Q: How does a small protein grip a helical surface where charged side chains sit right beside greasy ones? That is the problem at this site on a 4,5-dioxygenase from Pseudomonadota.

The target sequence is: MKYHAHIYWTSKFEKEIALELRIPLHNNKCGLGKIHDTQVGPHTFPMYQVSFDDSNKNFVEAFLKTHRNGLSILLHQITKEGDLYDHTLGARWLGNELKLNLEIFEEE

The starting minibinder, 66 residues long, is: SNNVYNVLRVRYIAESGEIYTIFVDVGDKLTKDDIRELLIFKGIEPTEKDVEEAYQIYLKDLKEAQ

The predicted pose of the binder on its target:
């Protein structure tokens, strides 16, 4: 099974916290997406994507719960249900839930 | 390496002798004021010497990462 986490920030101070997490995540078999300082896809806040799978899921989720340090994080599985499901009913938030632009998933 | 997947690890020794690290985006163009604010956020009362030294380390690390 494949998973994404999206780690968001709302200030340069939160960005520094989010960037600290990239090193241990990389060292523990995670794929790291680009650092997006502007809106991309459904993500209306700055963020980067973390990619992981069943081999490290338990570590990654425990690490993020312990070390998010006040950041908002969206966790979801990659499913055949599609992106709308994956980012809504199939998603879990650590910390404050942030608004997503879901209209991009309905434009087919 | 100080550049791990688009992140610079800017490490400096404060006048107190404590070692502090800030993590910044390779793609950002941070000013000295930005560096000062990040040091304050880490709980440091930086002197102007601290800010200048951290900023010069940032500039050097950034140049080496490019």
């Amino acid at each position: 099974m494949k998973y994404h986490a999206h780690i968001y920030w709302t200030s340069k101070f939160e960005k520094e916290i989010a960037l600290e997490l990239r090193i241990p995540l990389h060292n523990n078999k995670c794929g790291l997406g680009k650092i997006h300082d502007t809106q991309v896809g459904p993500h209306t806040f700055p963020m980067y994507q973390v990619s992981f799978d069943d081999s490290n899921k338990n570590f990654v989720e425990a690490f993020l719960k312990t070390h998010r340090n006040g950041l908002s994080i969206l966790l979801h599985q990659i499913t055949k249900e599609g992106d709308l499901y994956d980012h809504t009913l199939g998603a879990r938030w650590l910390g404050n839930e942030l608004k997503l632009n879901l209209e991009i998933f309905e434009e087919e | 390496s100080n550049n791990v997947y688009n992140v610079l690890r800017v490490r400096y020794i404060a006048e107190s002798g404590e070692i502090y690290t800030i993590f910044v985006d390779v793609g950002d163009k941070l000013t000295k004021d930005d560096i000062r604010e990040l040091l304050i956020f880490k709980g440091i009362e930086p002197t102007e010497k601290d800010v200048e030294e951290a900023y010069q380390i940032y500039l050097k690390d950034l140049k080496e990462a490019q």

A: Every structure and binding effect here is computed, and would need checking by experiment. In the starting model, the binder's first helix faces target K12, F13, E16, I17 and E20. Two binder strands and nearby loops lie against target K15, E16, L19, E20, R22 and I23, and reach target L32 and I35.

Q: Round 1 makes E37R and F41N in the binder's first helix. E37 forms a salt bridge with target K12 and touches F13, while F41 rests on target F13 and I17. What happens?

A: The variant is predicted to bind worse than the start, which remains the running best. It cannot be placed reliably on the target, so its contacts are unknown. Reversing a charge or losing an aromatic ring could each be responsible.

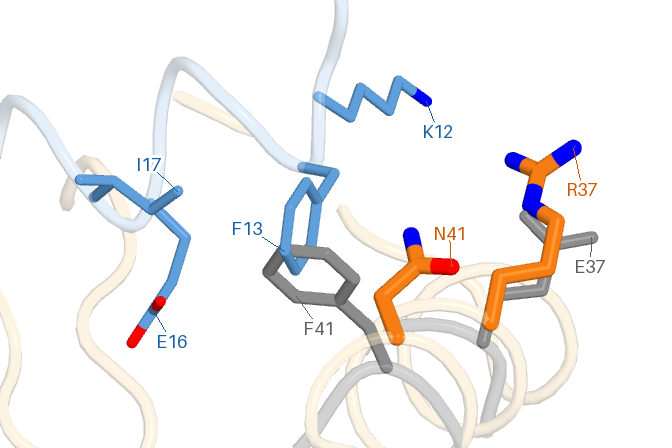
Binder E37R and F41N beside target K12, F13, E16 and I17, with old side chains gray, new ones orange and target residues blue. Each close-up shows one of several predicted models, with close polar atoms joined by dashes; a bond that most other predictions lack is treated as absent in the text.

Q: Round 2 tries V24M in the second strand, where the valine only grazes target L19. What is the effect?

A: The predicted effect is negative, and the binding arrangement becomes uncertain. So slight a contact does not explain this, though the strand may prefer a beta-branched residue such as valine.

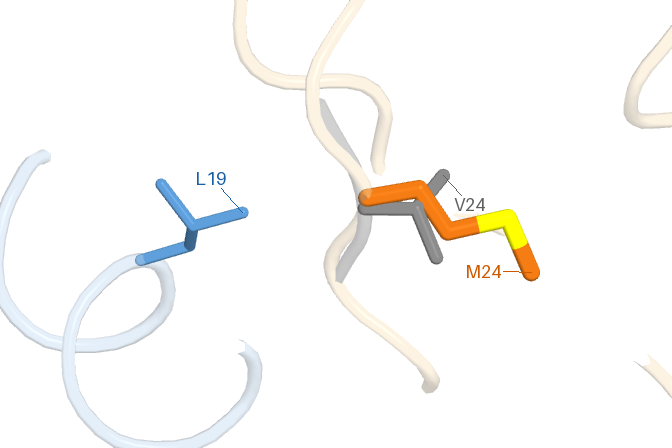
Binder V24M near target L19.

Q: Round 3 pairs Y5M with V7Q. Binder Y5, in a loop, makes a backbone hydrogen bond with target R22 and touches L32. V7, in the first strand, sits against target L19 and R22. How does the pair fare?

A: It gives a poorer predicted binder, with no dependable placement. Polar glutamine may suit target L19 badly, but the loss of the tyrosine ring cannot be judged separately.

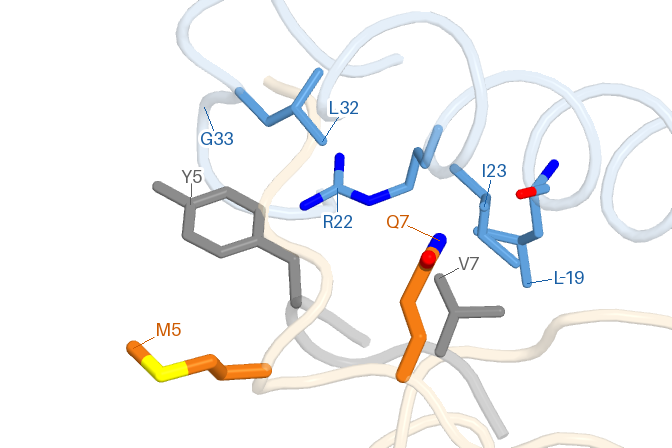
Binder Y5M and V7Q, overlaid on the earlier design's pose, with target L19, R22, I23, L32 and G33.

Q: Round 4 brings D34H and E37K to the first helix. Both acids form salt bridges with target K12, and E37 also meets target F13. What follows?

A: The modelled interaction gets weaker. The new contacts are unresolved, but a plausible cause is that target K12 loses both acidic partners and gains a positive neighbor.

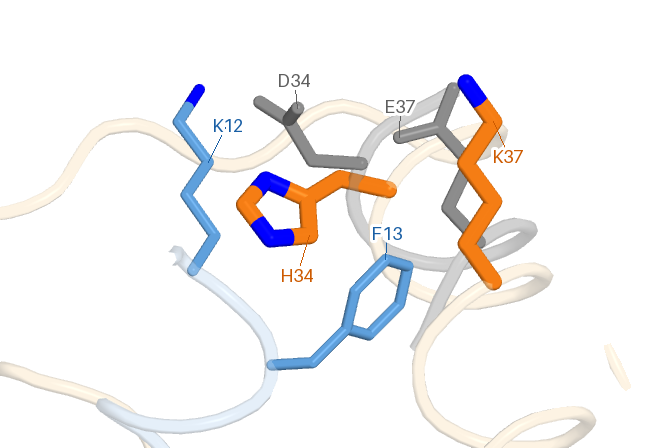
Binder D34H and E37K beside target K12 and F13.

Q: Round 5 makes E37Q alone, at that same contact with target K12 and F13. How does an amide compare?

A: It is predicted to bind worse, and no reliable complex emerges. Glutamine keeps roughly the size of glutamate while dropping the charge, which suggests that the charge itself matters here.

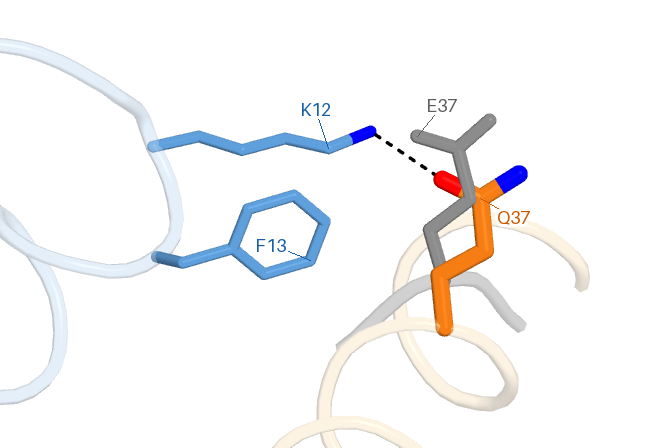
Binder E37Q beside target K12 and F13.

Q: Round 6 combines V7M and F41A. The valine touches target L19 and R22, and the phenylalanine covers target F13 and I17. What is the result?

A: The modelled interface deteriorates sharply, leaving the binder's position in doubt. Alanine probably leaves a hydrophobic patch uncovered, although the longer methionine may also fit poorly.

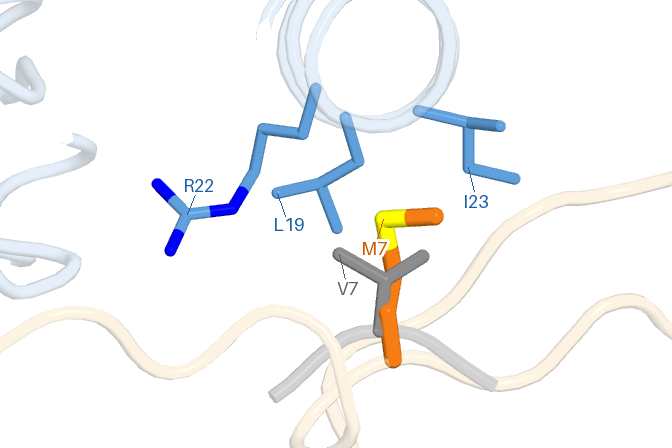
Binder V7M with target L19, R22 and I23.

Q: Round 7 makes Y5R and F23S. Y5 contacts target R22 and L32. F23, in the second strand, has a backbone hydrogen bond with target E16 and lies across E16, L19, E20 and I23. What is predicted?

A: This is a poorer predicted binder, without trustworthy contacts to inspect. Arginine might be repelled by target R22, and serine offers little surface for packing, but neither substitution is isolated.

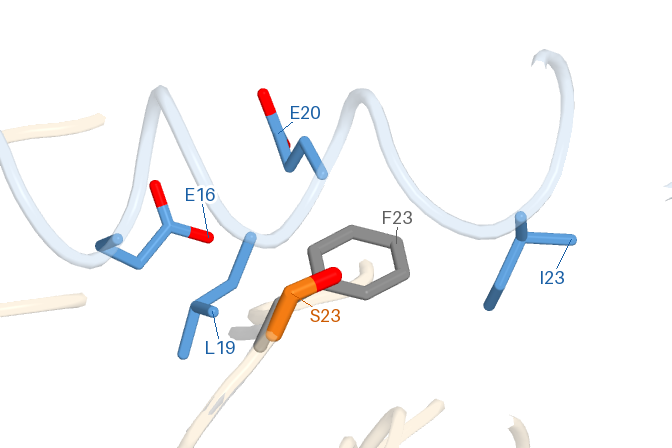
Binder F23S with target E16, L19, E20 and I23.

Q: Round 8 joins N6G to D34E. Binder N6, in a loop, brushes target I35, and D34 pairs with target K12. How does that turn out?

A: The predicted effect is negative, and the docking is uncertain. Since the charge is retained, the cause may be a loop loosened by glycine, the extra reach of glutamate, or both.

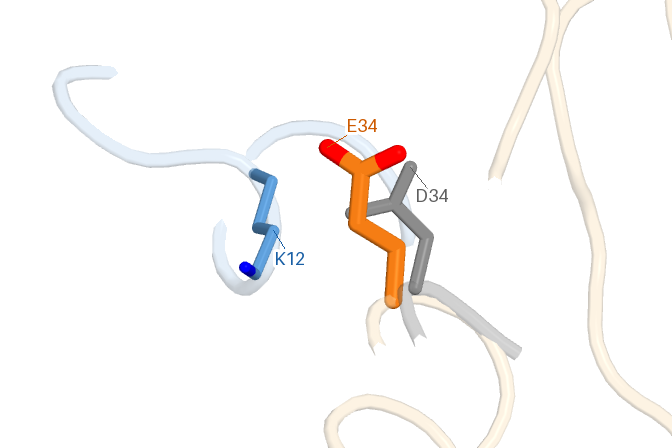
Binder D34E beside target K12.

Q: Round 9 tries D28N and D34V. The loop residue D28 forms a salt bridge with target K15 while lying near target D37, and binder D34 bridges to target K12. What happens?

A: The variant is predicted to bind far worse and has no convincing position on the target. Removing an acidic partner from each of two lysines is a likely reason, with the share of each unknown.

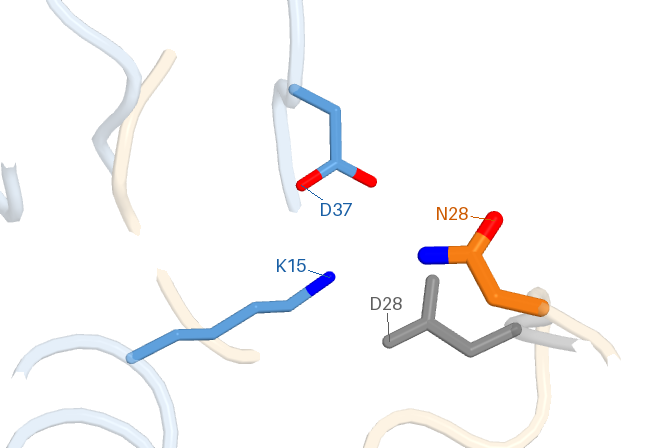
Binder D28N, overlaid on the earlier design's pose, with target K15 and D37.

Q: Round 10 makes I22T in the second strand, where isoleucine has only a glancing contact with target E16. What does that do?

A: The modelled interaction gets much weaker, and the pose is no longer dependable. The contacts do not account for this. Perhaps isoleucine supports the binder's own fold in a way that smaller, polar threonine cannot.

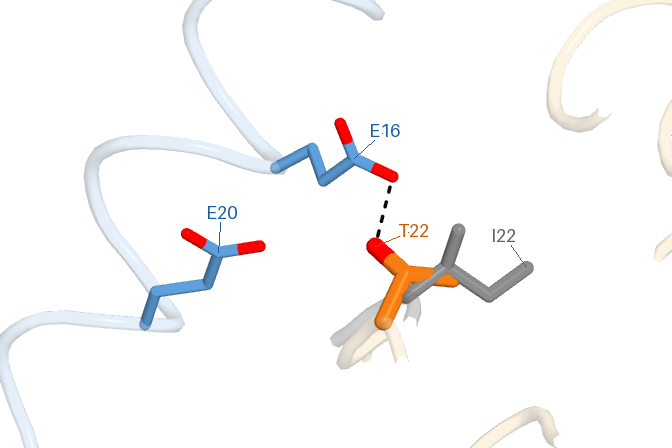
Binder I22T near target E16 and E20.

Q: Round 11 is D25E, on the same strand. D25 touches target K15 and I35, forms a salt bridge with that lysine, and sits near the like charge of target D37. How does a longer acid do?

A: The modelled interface deteriorates. With no secure placement the reason is a guess, but the added length may spoil the fit against target K15 or bring the charge closer to target D37.

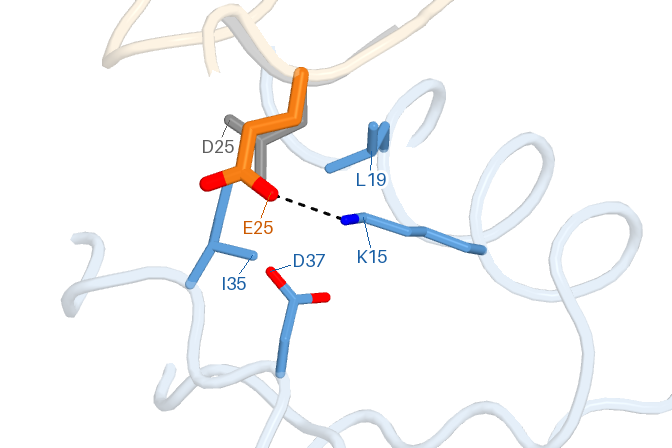
Binder D25E with target K15, L19, I35 and D37.

Q: Round 12 tries D28Y, replacing the loop acid that pairs with target K15 near target D37. What is the outcome?

A: It is a poorer predicted binder, so the start is still the running best. The tyrosine's contacts cannot be established. Losing the salt bridge probably costs more than is gained by easing repulsion from target D37.

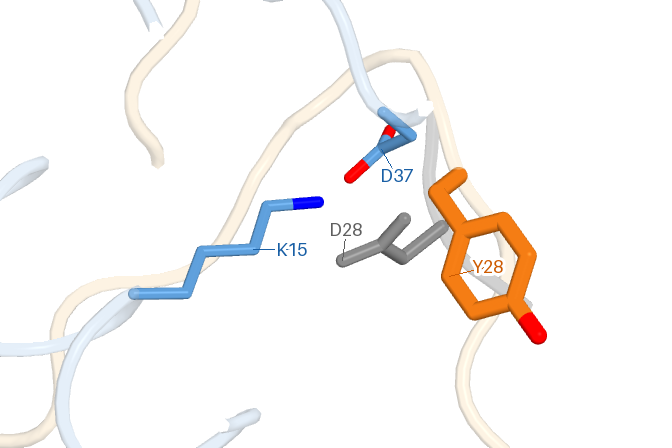
Binder D28Y with target K15 and D37.

Q: Round 13 makes L38F in the first helix, where leucine rests against target E16. What does that do?

A: This variant is predicted to bind far better and becomes the running best. F38 keeps the contact with target E16 and also reaches target K12 and F13. The broader ring probably fills space between the target's phenylalanine and the hydrocarbon stems of its charged neighbors. That apparently outweighs the loss of binder K42's salt bridge with target E20.

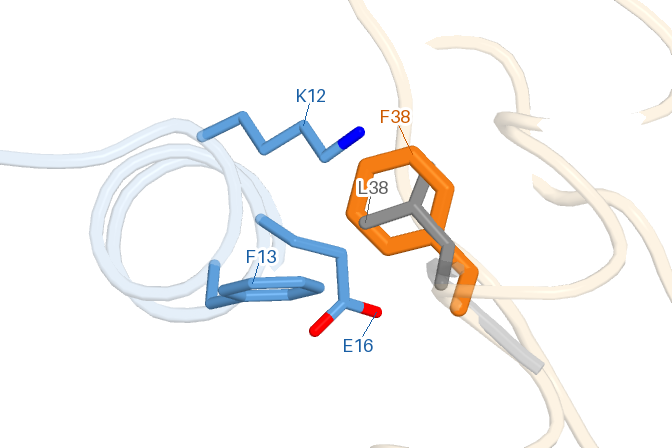
Binder L38F with target K12, F13 and E16.

Q: With L38F carried forward, round 14 adds G27K in a loop and E48D in the second helix. Neither original residue has a steady target contact. What happens?

A: The modelled interface improves, and both substitutions join the running best. Binder K27 just brushes target I35 and D37, D48 makes no consistent contact, and binder V7 loses its contact with target R22. Attraction between the new lysine and target D37 could help, but the contact is marginal and neither substitution can be credited alone.

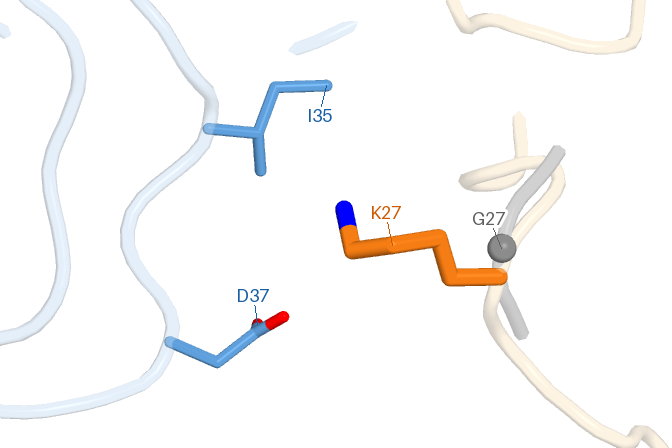
Binder G27K near target I35 and D37.

Q: Round 15 adds S16N in a loop and E18K in the second strand, two binder positions without lasting target contacts. What is the effect?

A: Predicted binding is about the same, so neither is kept. The new side chains do not engage the target either, which probably explains the indifference.

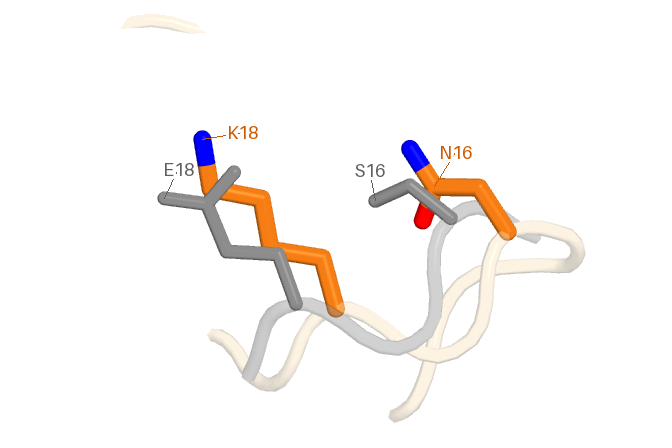
Binder S16N and E18K, with no target residue close enough to draw.

Q: Round 16 makes E37K by itself on the running best. The glutamate pairs with target K12 and touches F13. How does it fare?

A: The predicted effect is strongly negative. Binder K37 still touches target F13, but now places a positive charge beside target K12. Attraction appears to have turned into repulsion, consistent with the earlier losses whenever this acid is replaced.

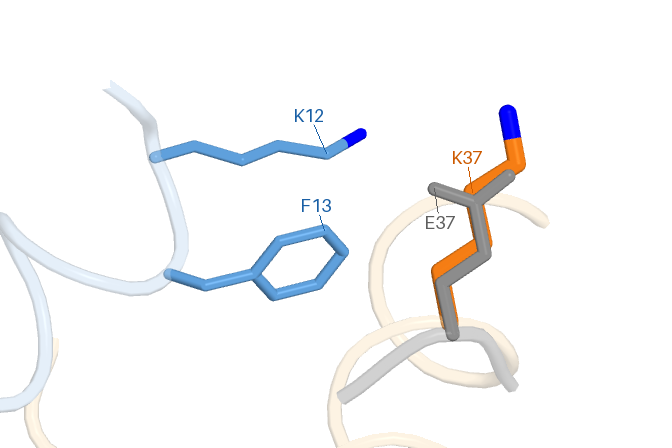
Binder E37K beside target K12 and F13.

Q: Round 17 tries D33E, at a first-helix position with no regular target contact. What comes of it?

A: The modelled interaction is essentially unchanged, and the running best stands. E33 finds no steady partner either, so the acid's length seems to matter little here.

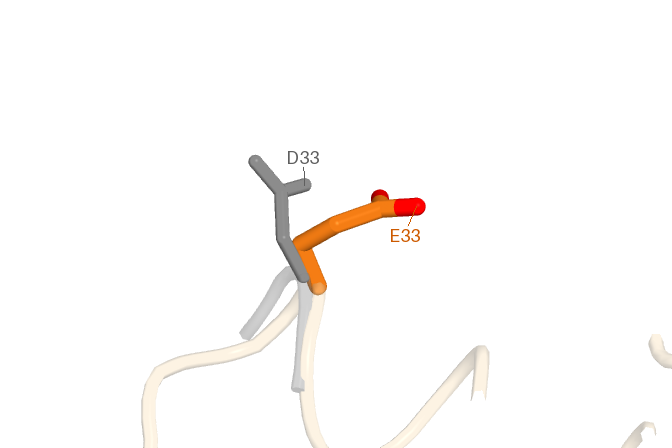
Binder D33E, with no target residue near enough to show.

Q: Round 18 makes D34K next door, where aspartate forms a salt bridge with target K12. What is predicted?

A: The result is a far poorer predicted binder, and it is not kept. Its placement is unreliable, but repulsion from target K12 is the likely cause. This single substitution shows that position 34 matters to the prediction in its own right.

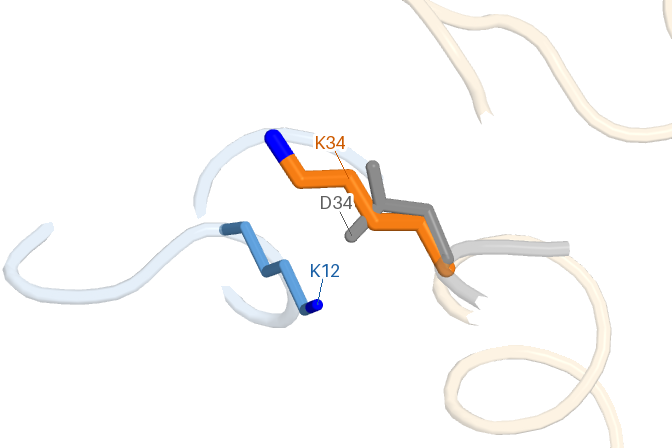
Binder D34K, overlaid on the earlier design's pose, with target K12.

Q: Round 19 tries F23N. The phenylalanine lies over target E16, L19, E20 and I23 and has a backbone hydrogen bond with E16. What happens?

A: Predicted binding stays about level, so the running best keeps F23. Asparagine retains the backbone bond and the contacts with target E16, L19 and E20, loses target I23, and adds a hydrogen bond to E16. The new bond may offset the lost packing. An aromatic ring therefore seems dispensable here, and its loss alone need not explain the result of Y5R with F23S.

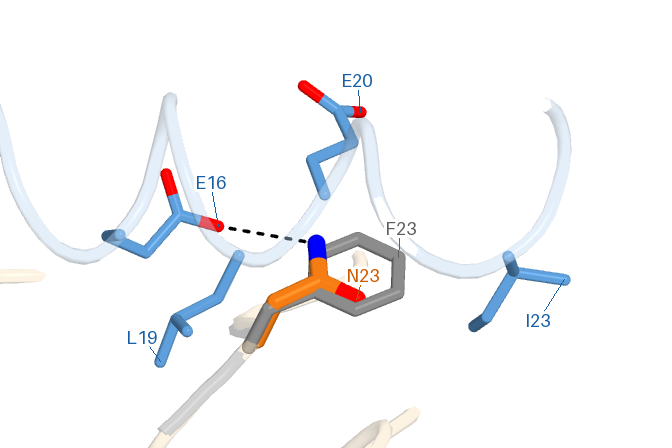
Binder F23N with target E16, L19, E20 and I23.

Q: Which design comes out best overall?

A: The one carrying L38F, G27K and E48D. It is predicted to bind far better than the start, and its interface is modelled with confidence.

Its sequence is: SNNVYNVLRVRYIAESGEIYTIFVDVKDKLTKDDIREFLIFKGIEPTDKDVEEAYQIYLKDLKEAQ

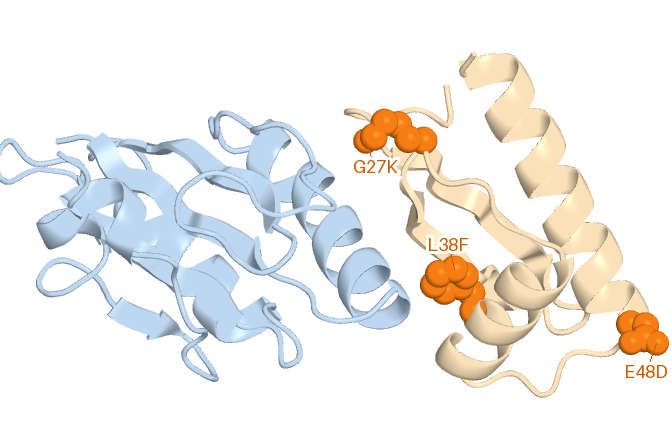
The final complex, with the target pale blue, the binder pale orange and the side chains changed by G27K, L38F and E48D as orange spheres.

Q: What does this target want from a binder?

A: The predictions favor acids facing its lysines: binder D34 and E37 at target K12, and binder D25 and D28 at target K15, with aspartate preferred to glutamate at 25. Beside these, they favor aromatic rings around target F13. F38 gives the clearest gain, while F41, which also covers target I17, is changed only alongside other substitutions.

Further along the target helix, binder Y5 and F23 supply backbone hydrogen bonds to target R22 and E16, and binder V7 offers a small hydrophobic contact to target L19. Position 23 accepts either phenylalanine or a hydrogen-bonding asparagine. K27 and D48 are favored as a pair, for uncertain reasons.

The predictions argue most clearly against lysine at binder 34 or 37, and also against removing the charge at 28 or 37. They also favor leaving the branched hydrophobic strand residues I22 and V24 in place, even though these hardly meet the target.